# Reshaping a minibinder's interface with a CdiI immunity protein domain

The target is a CdiI immunity protein domain-containing protein: MTTHPADSGPPHLPPMRTIGELRAALTMGYGFPGDADDFEAELAREINHADPADLTGIVRLVEEFRGRIIARRDPGFDAAIAAAVGEIRAARGITQ

The starting binder has 86 residues: SEEELEKEKKEYRKRTTKLMDKREKELKAFKKKSKNPFRVQALIMQLRVLKKMLEEEDDLEELFVIGEAAELLVKKSVKEIKEADQ

Folding the sequences together gives this model.
Amino acid sequence: MTTHPADSGPPHLPPMRTIGELRAALTMGYGFPGDADDFEAELAREINHADPADLTGIVRLVEEFRGRIIARRDPGFDAAIAAAVGEIRAARGITQ
Amino acid sequence: SEEELEKEKKEYRKRTTKLMDKREKELKAFKKKSKNPFRVQALIMQLRVLKKMLEEEDDLEELFVIGEAAELLVKKSVKEIKEADQ
Repeated sequence: MTTHPADSGPPHLPPMRTIGELRAALTMGYGFPGDADDFEAELAREINHADPADLTGIVRLVEEFRGRIIARRDPGFDAAIAAAVGEIRAARGITQ
Repeated sequence: SEEELEKEKKEYRKRTTKLMDKREKELKAFKKKSKNPFRVQALIMQLRVLKKMLEEEDDLEELFVIGEAAELLVKKSVKEIKEADQ
């Protein structure tokens, strides 16, 4: 039951409804390298900045980091990088 | 000479990293206006991957490839995102 999300099994996004769930998912490595540390630093900053009557900054931050986990799982992410690199290699006459 | 080659690589990495940082700043501003901010954030992360590749690559021709690929990716992706925003 510790099968990695990349397997062709069940649904594969971690729970991320709450800030605690999102924190756990980032700590487990579902985001990009450094995301867990970045999330904590940015969250602390948003909390210090927030008016308690307006938590919009925190909501936006949570949505952004959920999006990073989703993007990390997109197979098109790496493909677009490889395509750009390949196009430039071809334009420069480099075979590989 | 080897000293001239290493200097050329160092100057290219410095110049290209600065350009990538500028593009990231522009993308963060674009993200605020886009109907699809998650797609823009993904592009920012792709640019950071290319910056890491630039830092780790030791071959001058491959450094050129990485720098030019970053510009191409950003240009094409921004165009696609703007068209989707229409």

The site is mostly helical. Binder helix 2 runs from target E63, E64 and G67 to the hydrophobic F77 and I81. Binder helix 3 covers target A84, V85 and I88, bordered by the charged E87, R89 and R92.

All structures and binding outcomes here are computed rather than measured. Each mutant is compared with the parent sequence, meaning the best design so far, and substitutions always refer to the binder.

## Along helices 2 and 3

Q: Binder L50 rests against target I81, while binder E61 only grazes target R92 and I94. After L50A/E61S, is binding predicted to be more or less avid?

A: Less avid, it seems. Binder A50 has no stable target contact, and S61 just brushes target I94. Lost hydrophobic cover on target I81 is a plausible cause, though the two substitutions are not tested separately.

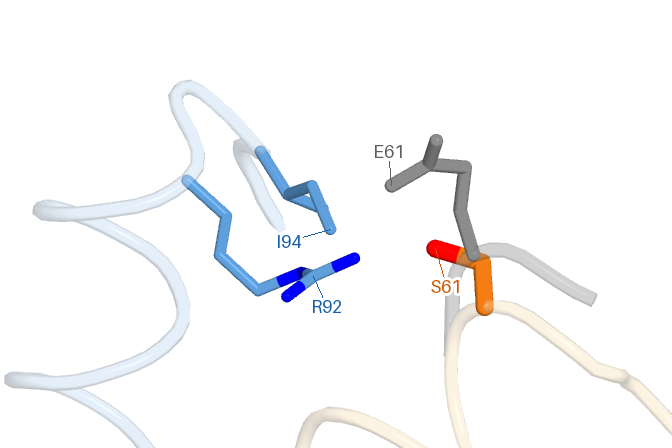
E61S beside target R92 and I94, with the old side chain gray, the new one orange and target residues blue. Throughout, dashed lines are the polar contacts of just the one model drawn; the text goes by what most predictions agree on, which may be fewer bonds.

Q: Binder Q41 lies against target E64 and R68, and binder L73 against target A80. What verdict describes the predicted effect of Q41W/L73V on binding?

A: Decline. Binder W41 meets target E63, E64 and G67, while binder V73 hardly reaches target A80 and A84. The bulky ring may suit this polar patch poorly, or valine may be too short.

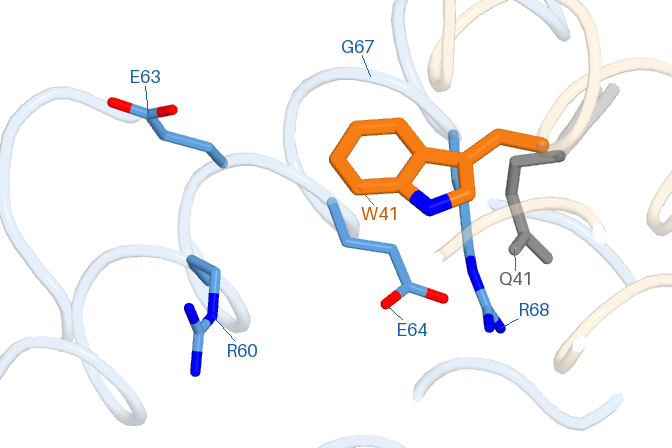
Q41W with target R60, E63, E64, G67 and R68.

Q: Binder A69 sits on target A84 and V85, and binder L72 on target A84, E87 and I88. How is A69F/L72N expected to bind compared with the parent sequence?

A: Far more weakly. No reliable bound arrangement emerges, so there are no new contacts to read. Phenylalanine may not fit the alanine's space, and asparagine gives up leucine's hydrophobic surface.

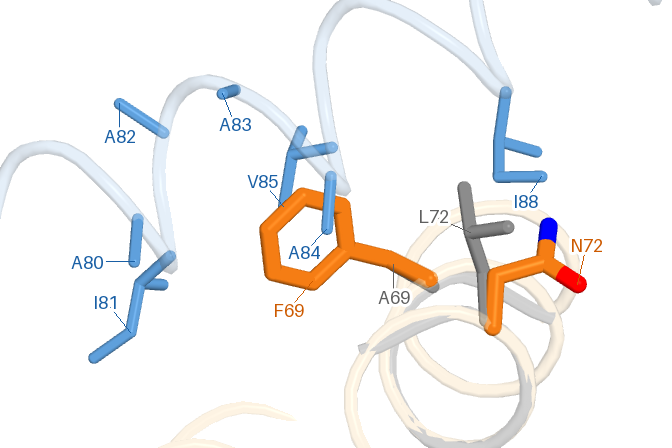
A69F/L72N laid onto the earlier design's pose, near target residues including A84, V85 and I88.

Q: Binder E61 skims target R92 and I94, and binder F64 leans on that same arginine. If E61D/F64W were built, would it be expected to outbind the parent sequence?

A: Probably not; they would be about even. Binder D61 forms a salt bridge with target R92, and binder W64 touches target I88 and R92. Added contacts need not bring a gain, and the parent sequence stays.

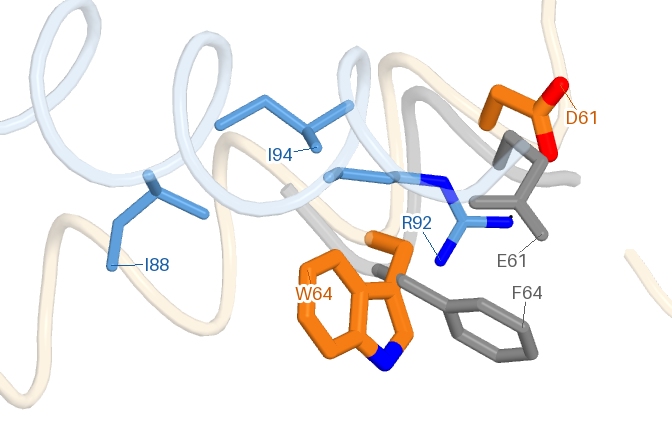
E61D/F64W with target I88, R92 and I94.

Q: Binder F38 contacts target E63 and G67. Binder Q46 touches target F77 and I81 and hydrogen-bonds to the F77 backbone. In what direction, if any, would F38L/Q46L move predicted binding?

A: It stays roughly put. Binder L38 has no lasting contact, and L46 loses the hydrogen bond but lies against target F77, A80 and I81. Other shifts, including a salt bridge from binder R48 to target D35, may offset the losses.

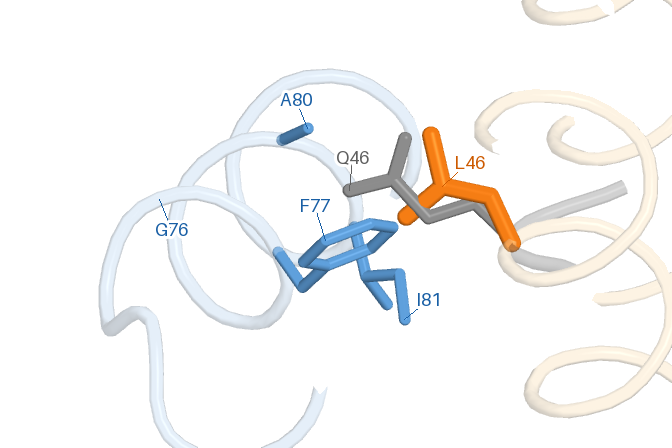
Q46L with target G76, F77, A80 and I81.

## Helix 3 and its neighbours

Q: Binder A69 meets target A84 and V85, and binder L73 meets target A80. Is A69P/L73Y predicted to bind more tightly than the parent sequence?

A: No, far less tightly. The binder cannot be placed on the target with confidence. Proline tends to disrupt helices and may distort this one, while tyrosine adds bulk a turn away.

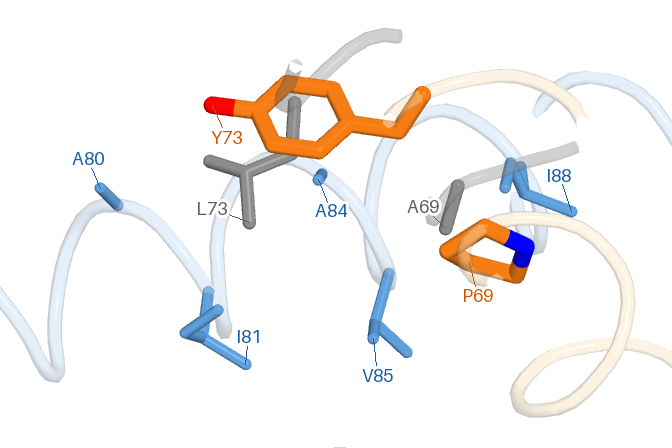
A69P/L73Y with target A80, I81, A84, V85 and I88.

Q: A69V/L73I alters the same binder pair, which covers target A80, A84 and V85. Is modelled binding more or less avid?

A: Less avid, apparently. Binder V69 adds target I88 to its contacts, binder I73 shifts to target I81 and A84, and binder L50 loses target I81. Even modest bulk at position 69 may nudge the helices apart, and both new residues are beta-branched, which helices generally disfavor.

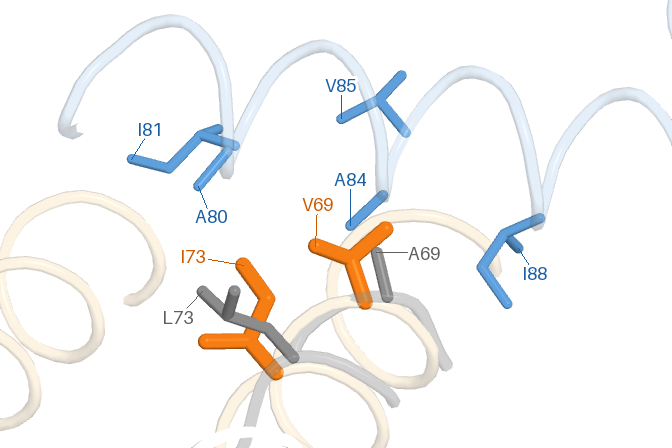
A69V/L73I with target A80, I81, A84, V85 and I88.

Q: Binder L50 touches target I81, and binder F64 touches target R92. What is the computed consequence of L50A/F64Y for binding?

A: Decline. Binder Y64 keeps the arginine contact, but A50 again lets go of target I81, although binder M53 now reaches it. Both mutants containing L50A fall short, suggesting that position 50 needs a larger side chain.

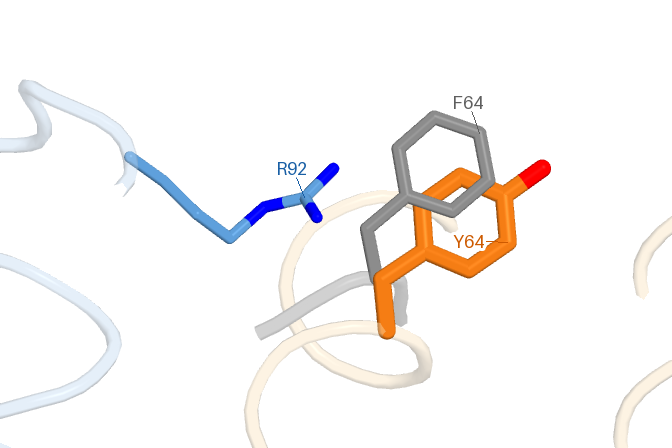
F64Y beside target R92.

## The rim and the middle of the interface

Q: Neither K32 nor V74 of the binder makes a stable target contact. How is K32E/V74I predicted to bind relative to the parent sequence?

A: More tightly, and this mutant becomes the parent sequence. Neither new residue touches the target consistently, so direct contacts do not explain the gain. Elsewhere, binder F38, Q41 and A42 pick up target I70, G67 and A71 respectively, while binder K31 loses its salt bridge to target E64. Helix 2 may be settling differently.

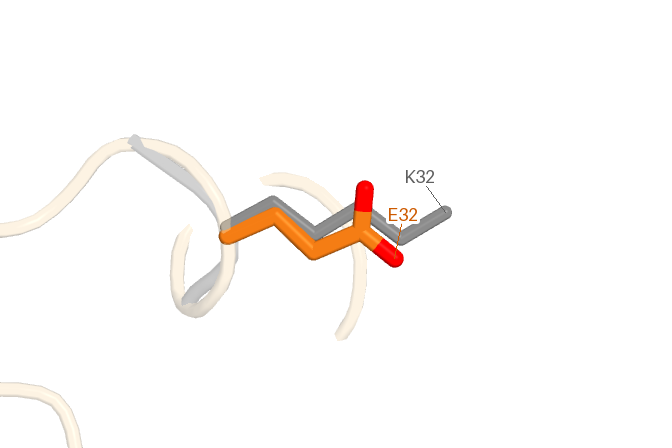
K32E, with the old binder laid onto the new pose and no target residue near enough to draw.

Q: Binder K31 now only grazes target E64, while binder A69 still sits on target A84 and V85. If built, would K31T/A69E be expected to beat the parent sequence?

A: Probably not; it would fall far short. The prediction finds no dependable bound arrangement. Pushing a charged glutamate against a close, nonpolar surface is the likelier culprit, though K31T may contribute.

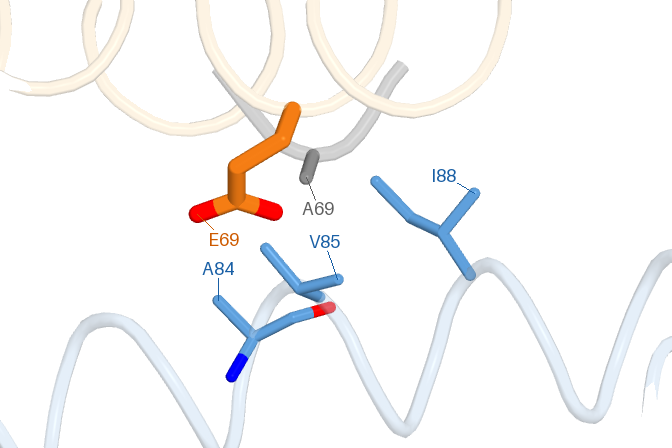
A69E with target A84, V85 and I88.

Q: Binder Q46 touches target F77 and I81 and hydrogen-bonds to the F77 backbone, while binder V65 nestles among target V85, I88 and R89. Which way, if any, would Q46M/V65M move predicted binding?

A: Sharply downward. Binder M46 keeps the packing without the hydrogen bond, M65 trades target V85 for I94, and binder F38 and Q41 leave target G67. Since the mutant containing Q46L loses that hydrogen bond and stays level, a poor fit at position 65 may matter more.

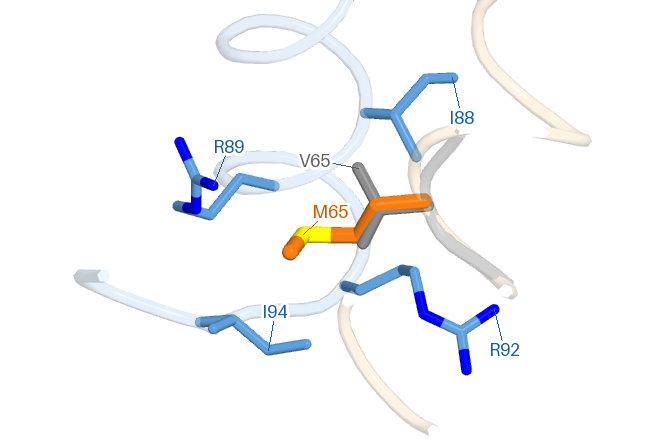
V65M with target I88, R89, R92 and I94, the old binder laid onto the new pose.

Q: Binder Q41 lies on target G67, and binder A69 on target A84 and V85. Does Q41R/A69L bind more tightly than the parent sequence in the prediction?

A: No, much less tightly. Binder R41 gains a salt bridge to target E64, but binder L69 exchanges target V85 for I88, and binder F38 and A42 lose their hold on target G67, I70 and A71. An oversized residue at 69 may be levering the binder out of place.

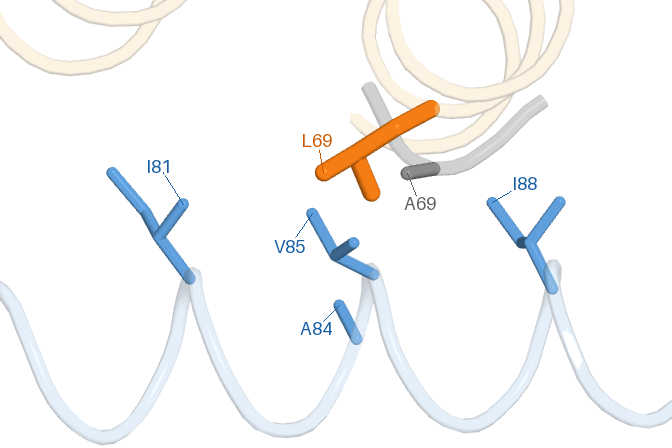
A69L with target I81, A84, V85 and I88.

## The target surface from F77 to I94

Q: Binder F64 leans on target R92, while binder E68 forms a salt bridge with that arginine and touches target I88. After F64I/E68I, is expected binding more or less avid?

A: Far less avid, it seems. Binder I64 and I68 still touch target R92 and I88 respectively, but the salt bridge is gone. The arginine loses both an acidic partner and an aromatic neighbour, and either loss could matter.

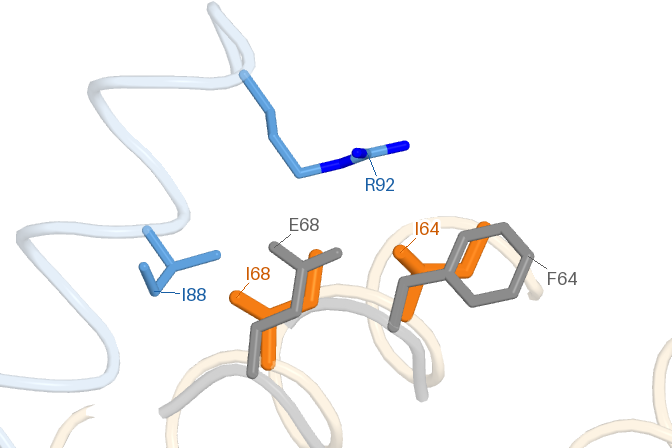
F64I/E68I with target I88 and R92.

Q: Binder V49 contacts target F77 and I81, and binder L50 also meets target I81. Which word sums up the predicted effect of V49E/L50F on binding?

A: Improvement. Both substitutions join the parent sequence. Binder E49 and F50 keep their predecessors' partners, and binder M53 gains contact with target I81. Phenylalanine may cover that isoleucine more fully while glutamate's methylene groups preserve the packing, but neither substitution can be credited alone.

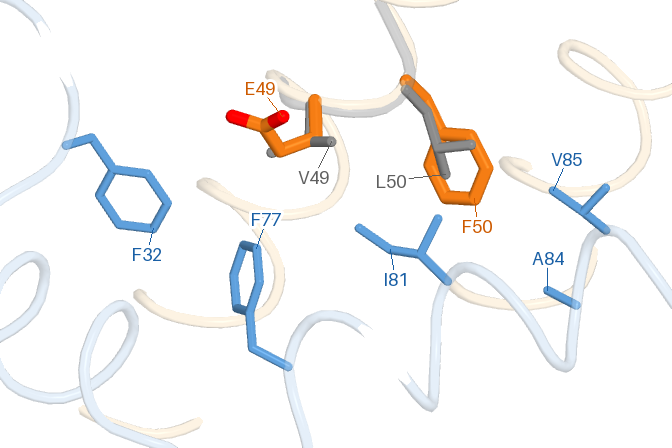
V49E/L50F with target F32, F77, I81, A84 and V85.

Q: Binder Q41 now touches target E64 and G67, and binder E62 forms a salt bridge with target R89. How does modelled binding of Q41R/E62D compare with the parent sequence?

A: It is weaker. Binder D62 keeps its salt bridge and R41 adds one to target E64, but binder A42 loses target A71. The new arginine also meets target R68, so charge repulsion may offset the attraction.

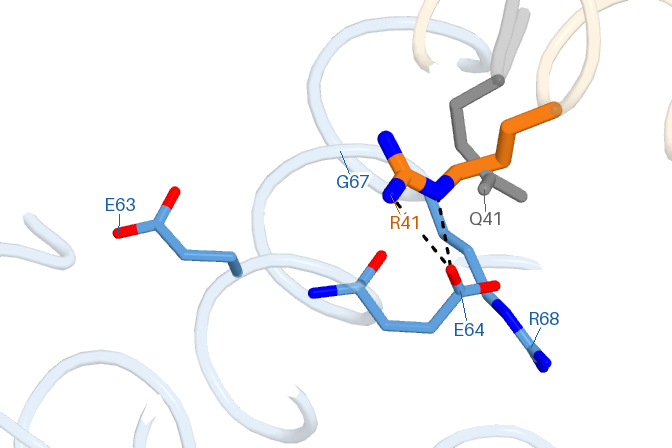
Q41R with target E63, E64, G67 and R68.

Q: Binder F50 covers target I81, and binder E61 rests on target I94. Where, if anywhere, would F50R/E61Q take predicted binding?

A: Steeply downward. Binder R50 only skims target I81 and V85, although binder Q61 hydrogen-bonds to target R92. Target F77 loses its contact with binder M45 and its hydrogen bond with binder Q46. A charge in place of the ring probably unsettles this hydrophobic patch, though E61Q may share the blame.

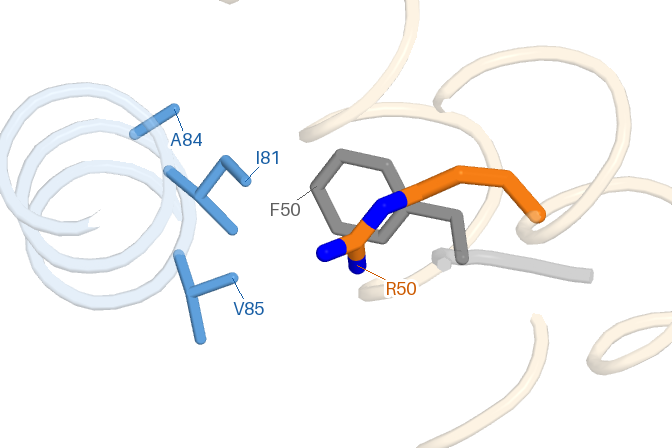
F50R with target I81, A84 and V85.

## The whole interface

The best design overall carries K32E/V49E/L50F/V74I and is predicted to bind far better than the start: SEEELEKEKKEYRKRTTKLMDKREKELKAFKEKSKNPFRVQALIMQLREFKKMLEEEDDLEELFVIGEAAELLIKKSVKEIKEADQ

Its interface is modelled with confidence, and here binder E32 forms a salt bridge with target R60.

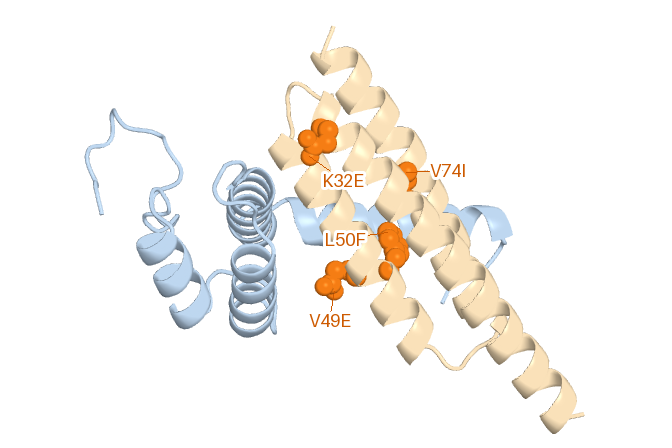
The final complex, with the target pale blue, the binder pale orange and side chains that differ from the start as orange spheres.

The predictions favor close hydrophobic packing along target F77, I81, A84, V85 and I88. On binder helix 3, that means a small alanine at 69, flanked by V65 and L72. On helix 2, it means a large hydrophobic residue at 50, with phenylalanine in the best design, supported by M45, Q46, E49 and M53. Farther along, binder F38, Q41 and A42 lie against target G67, I70 and A71.

At the charged border, the favored design pairs binder E62 with target R89, binder E68 with target R92, and binder K76 with target E87. It also keeps an aromatic residue at binder position 64.

Because substitutions come in pairs, preferences at single positions remain inferences. The most consistent warning is against replacing binder A69, since every mutant that does so fares worse. The predictions also discourage alanine or arginine at binder position 50, tryptophan or arginine at 41, methionine at 65, and removing the acidic and aromatic partners of target R92 together.